The target was a Toprim domain-containing protein from Candidatus Thermoplasmatota.

Target sequence, possibly a single domain: MERQELLEALGKGLREVDAVVVEGARDEEALRSLFPWVNVVRLNTGRDMVSLAEELSSLYARILVLTDFDRKGRILGRRLSHLLRSMGVAVDDALRREFASLGLVHVEELPAVIERITTQ

Starting nanobody, numbered sequentially: QVQLQESGGGLVQAGGSLRLSCAASGSTSSIVYMGWYRQAPGKEREQVAGINYRGNTNYADSVKGRFTISRDNDTVYLQMNSLKPEDTAVYYCAAIDFEEWLKNGALAYWGQGTQVTVSS

All structures and binding effects described here came from computation, not measurement.

The first mutant had tyrosine in place of Arg54, a CDR2 residue that formed a salt bridge with the target's Asp18. Its predicted interaction lost strength against the starting design, which remained the running best. No reliable pose emerged, so the lost charge pairing was only a plausible cause.

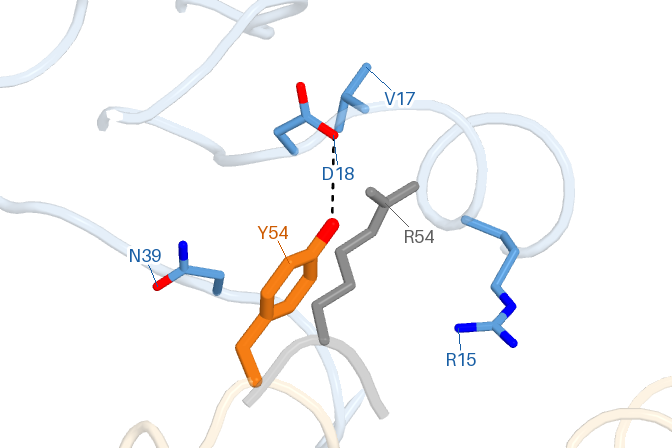
Tyrosine (orange) in place of Arg54 (gray), with target residues Arg15, Val17, Asp18 and Asn39 (blue). The close-ups each come from a single predicted structure, whose polar contacts are dashed; the text follows the consensus of the predictions, so the two can differ.

Next came tryptophan in place of Tyr53, which lay against and hydrogen-bonded to the target's Arg15, and leucine in place of Asn104, which grazed its Gln4. Predicted affinity increased over the running best, and both replacements were kept. Trp53 gave up the hydrogen bonds but touched both Arg15 and Trp37 of the target, while Leu104 stayed peripheral. Broader packing may have helped, though neither replacement was tested alone.

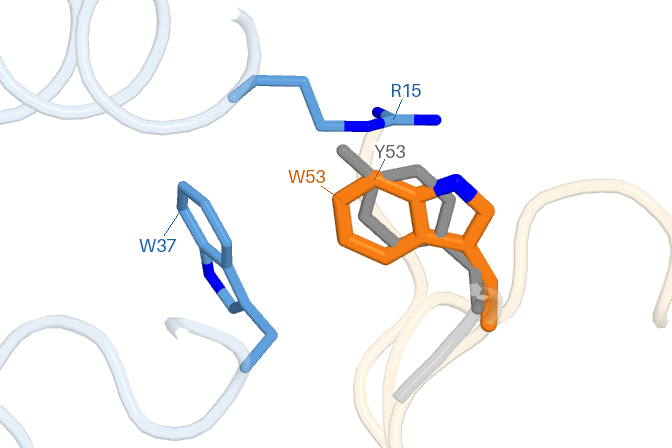
Tryptophan in place of Tyr53, with target Arg15 and Trp37.

For phenylalanine in place of Leu104, in CDR3 at the fringe of the target's Gln4, the computed binding call was essentially no change. The ring scarcely reached the target either, and leucine stayed.

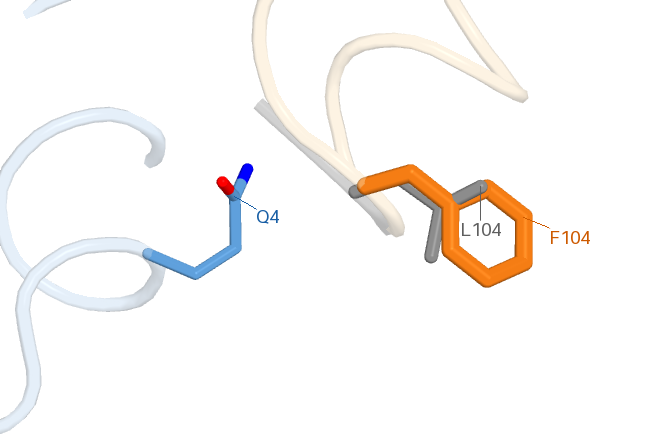
Phenylalanine in place of Leu104, with target Gln4.

With tyrosine in place of Asn56, a CDR2 residue resting on the target's Asn39, the modelled interaction lost strength against the running best. The ring additionally reached the target's Asp18 and Tyr60, so contacts alone did not explain the loss.

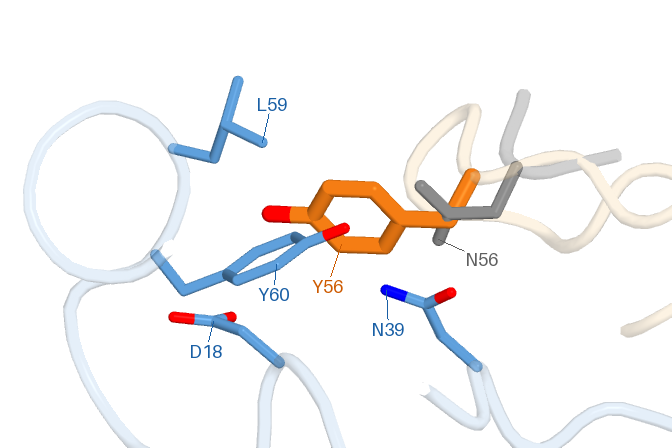
Tyrosine in place of Asn56, with target Asp18, Asn39 and Tyr60.

Tyrosine in place of Leu102 was paired with phenylalanine in place of the peripheral Leu104. Leu102 had touched the target's Lys12 and made a backbone hydrogen bond to its Gln4. Predicted affinity decreased. Tyr102 met the target's Glu8 instead, and the backbones of binder residues 102 and 105 both released Gln4, suggesting that the added bulk displaced the loop.

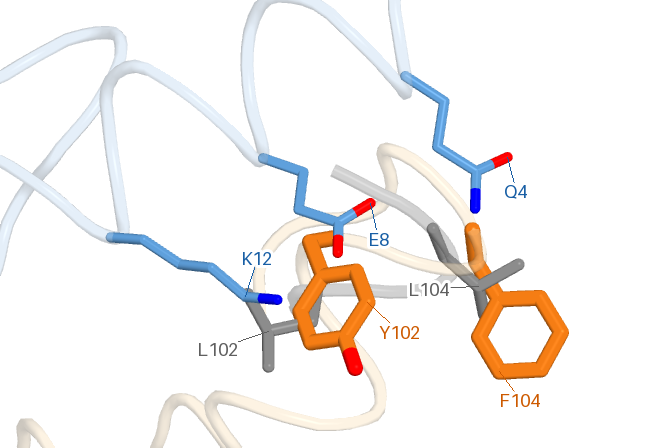
Tyrosine in place of Leu102 and phenylalanine in place of Leu104, with target Gln4, Glu8 and Lys12.

Another mutant had tyrosine in place of Asn58, which touched the target's Arg32, and threonine in place of Phe98, which lay against its Arg15 and Trp37. The computed binding call was a loss. Tyr58 added the target's Glu28, but Thr98 no longer reached Trp37, and other CDR3 contacts fell away. Either replacement could have been responsible.

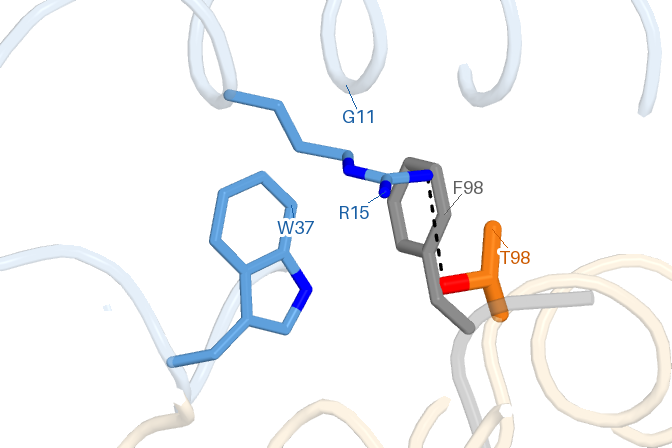
Threonine in place of Phe98, with target Gly11, Arg15 and Trp37.

With glutamate in place of Tyr33, a CDR1 residue seated against the target's Pro36 and Trp37, the predicted interaction lost much of its strength. Glu33 kept only Trp37, and a salt bridge between the binder's Asp61 and the target's Arg42 disappeared. A carboxylate was probably poor cover for this nonpolar patch.

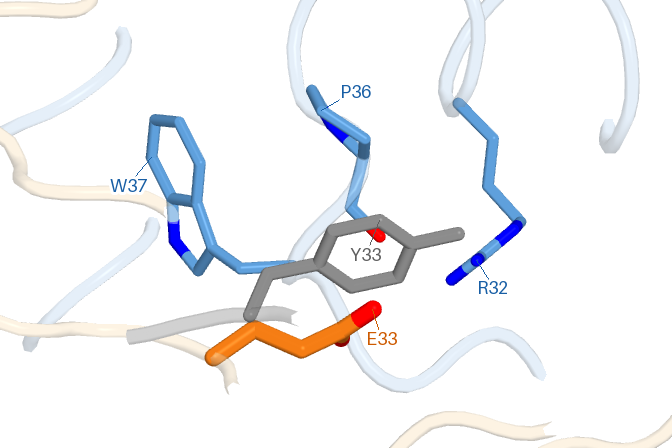
Glutamate in place of Tyr33, with target Arg32, Pro36 and Trp37.

Tryptophan was then put in place of Phe98, the CDR3 ring against the target's Arg15 and Trp37. Predicted affinity increased greatly, and this mutant became the running best. Trp98 kept both partners and added the target's Lys12, although the binder's Val32 eased away from Trp37. The larger indole plausibly spanned the space between the target's helix and loop more fully.

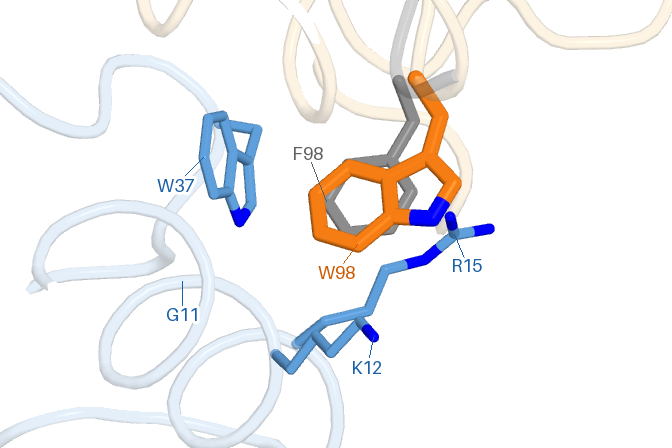
Tryptophan in place of Phe98, with target Lys12, Arg15 and Trp37.

For glycine in place of Asn56, the neighbor of the target's Asn39, the computed binding call was a large loss. Glycine held no lasting contact and may also have loosened CDR2. Since tyrosine had also fared worse, the site seemed to need a particular fit.

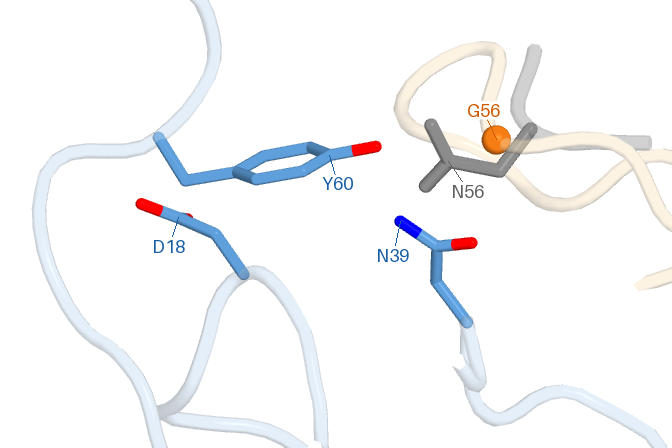
Glycine in place of Asn56, with target Asp18, Asn39 and Tyr60.

With tyrosine in place of Trp98, which spanned the target's Lys12, Arg15 and Trp37, the modelled interaction weakened sharply against the running best. Like phenylalanine in the design that preceded Trp98, tyrosine fell short of Lys12. The binder's Val32 returned to Trp37, but apparently could not make up for the smaller ring.

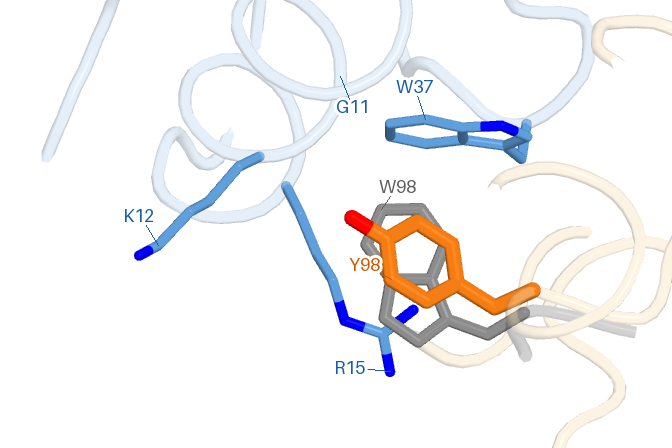
Tyrosine in place of Trp98, with target Lys12, Arg15 and Trp37.

Threonine in place of Asn52 came with serine in place of Asn56. Asn52 had lain against the target's Trp37 and hydrogen-bonded to its backbone, while Asn56 touched the target's Asn39. Predicted affinity decreased greatly. Ser56 bonded to the backbone of the target's Asp18, but Thr52 only skimmed the surface, and the binder's Tyr33, Trp53 and Asn58 lost contacts. The two asparagines may together have held the binder in register.

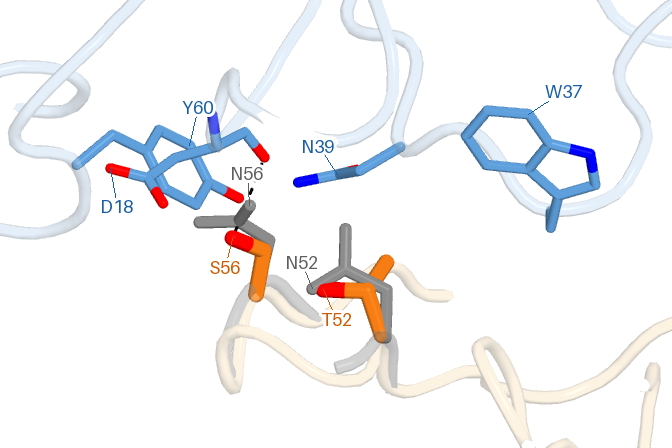
Threonine in place of Asn52 and serine in place of Asn56, the old binder laid onto the new pose, with target Asp18, Trp37, Asn39 and Tyr60.

Prolines were put in place of Trp98, against the target's Lys12, Arg15 and Trp37, and Leu104, near its Gln4. The computed binding call was a loss. Pro98 retained only Trp37, and the binder's Trp101 gave up the target's Gln4, Leu7 and Gly11 while bonding to its Leu34 backbone. Lost aromatic surface and a reshaped loop were both likely causes.

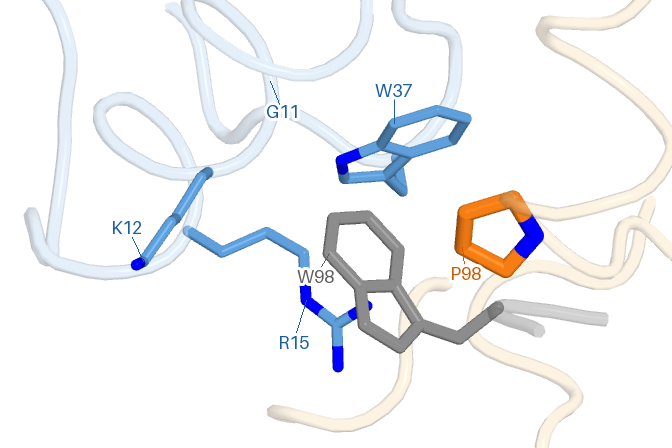
Proline in place of Trp98, with target Lys12, Arg15 and Trp37.

Aspartate in place of Tyr33, which covered the target's Pro36 and Trp37, was combined with phenylalanine in place of Trp53, which touched its Arg15 and Trp37. The predicted interaction lost a great deal of strength. Phe53 kept both partners, whereas Asp33 lost Pro36, and the binder's Asp61 salt bridge again vanished. The resemblance to Glu33 cast suspicion on the acid without isolating it.

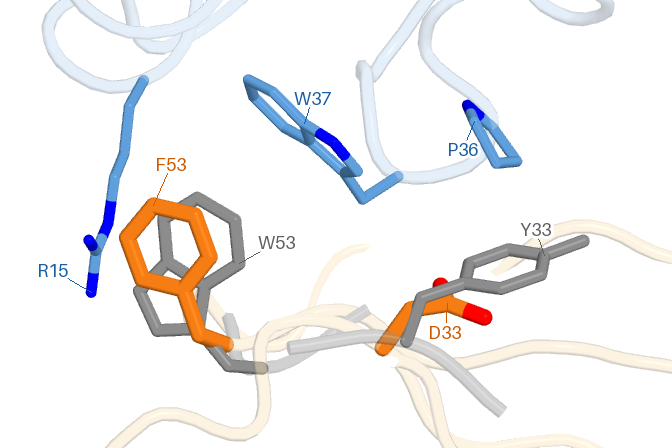
Aspartate in place of Tyr33 and phenylalanine in place of Trp53, with target Arg15, Pro36 and Trp37.

Glycine in place of Lys103 and alanine in place of Leu104 trimmed two residues that only brushed the target's Gln4. Predicted affinity decreased steeply relative to the running best. No dependable pose was available to explain this, though glycine may have made CDR3 too flexible.

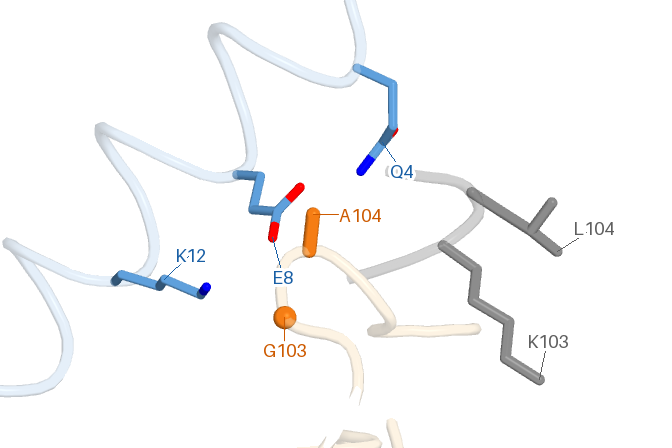
Glycine in place of Lys103 and alanine in place of Leu104, laid onto the earlier design's pose, with target Gln4, Glu8 and Lys12.

Tryptophan in place of Val32, which hardly reached the target's Arg15 and Trp37, accompanied asparagine in place of Gly105, whose backbone bonded to its Gln4. The computed binding call was a loss. Trp32 settled against Arg15 and Trp37, and Asn105 against the target's Gln4 and Leu7, but binder residues 101 and 105 lost their backbone bonds to Gln4. Those bonds perhaps mattered more than the added packing.

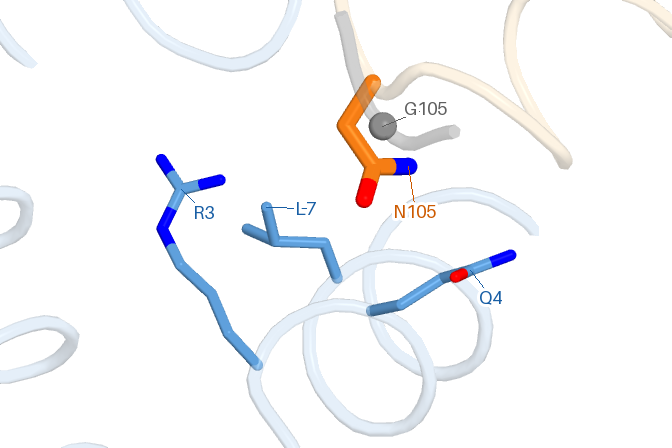
Asparagine in place of Gly105, with target Arg3, Gln4 and Leu7.

Isoleucine in place of Val32, still at the edge of the target's Arg15 and Trp37, accompanied histidine in place of Leu104, near its Gln4. The predicted interaction gained strength over the running best, and both were carried forward. Ile32 rested against Trp37 while His104 remained marginal. The extra carbon may have filled a small gap, although the two contributions were not separated.

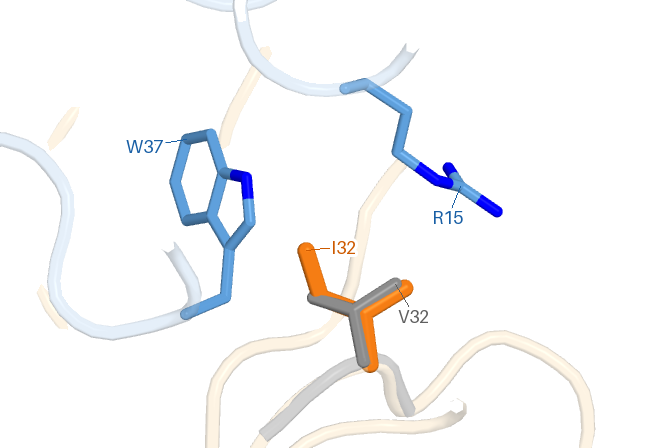
Isoleucine in place of Val32, with target Arg15 and Trp37.

With methionine in place of Asn58, which touched the target's Arg32, predicted affinity was roughly maintained, and asparagine stayed. Met58 also reached the target's Trp37, and the binder's Gln47 hydrogen-bonded to Arg32, but these contacts brought no evident benefit.

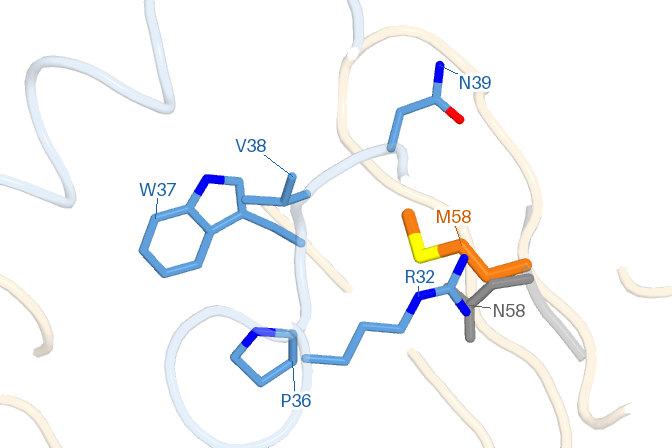
Methionine in place of Asn58, with target Arg32, Pro36 and Trp37.

Phenylalanine was put in place of Leu102, which lay against the target's Glu8 and Lys12 and bonded through its backbone to Gln4. The computed binding call was a loss. Phe102 merely grazed these residues, and the binder's Trp101 also lost its bond to Gln4. As with tyrosine, a ring here seemed to fit the helix less well than leucine.

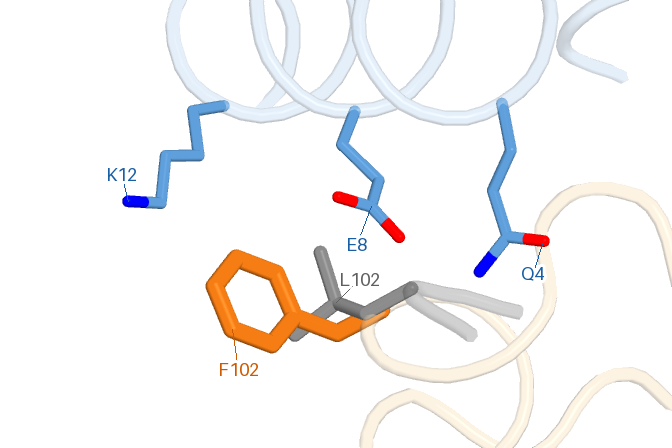
Phenylalanine in place of Leu102, with target Gln4, Glu8 and Lys12.

The overall best design carried isoleucine in place of Val32, tryptophans in place of Tyr53 and Phe98, and histidine in place of Asn104. It was predicted to bind far better than the start, with a confidently modelled interface.

Final sequence: QVQLQESGGGLVQAGGSLRLSCAASGSTSSIIYMGWYRQAPGKEREQVAGINWRGNTNYADSVKGRFTISRDNDTVYLQMNSLKPEDTAVYYCAAIDWEEWLKHGALAYWGQGTQVTVSS

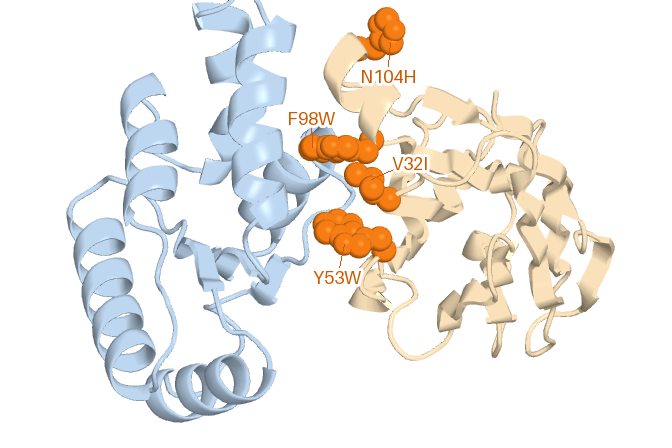
The final complex, with the target pale blue, the binder pale orange and side chains that differ from the start as orange spheres.

The predictions favored a binder that surrounded the target's Trp37 and nearby Arg15 with aromatic and aliphatic surface. The clearest gain came from tryptophan at binder position 98, which worked alongside Tyr33, Trp53, Ile32 and the never-replaced Trp101. Polar CDR2 residues complemented this core: Arg54 paired with the target's Asp18, while asparagines at 52 and 56 met its Trp37 backbone and Asn39. In CDR3, leucine suited position 102, and the backbones of residues 101, 102 and 105 held the target's Gln4. Binder positions 58 and 104 tolerated some variation. The predictions disfavored acids at 33, residues smaller than tryptophan at 98, rings at 102, tyrosine at 54, glycine or tyrosine at 56, and CDR3 changes that sacrificed the backbone bonds to Gln4.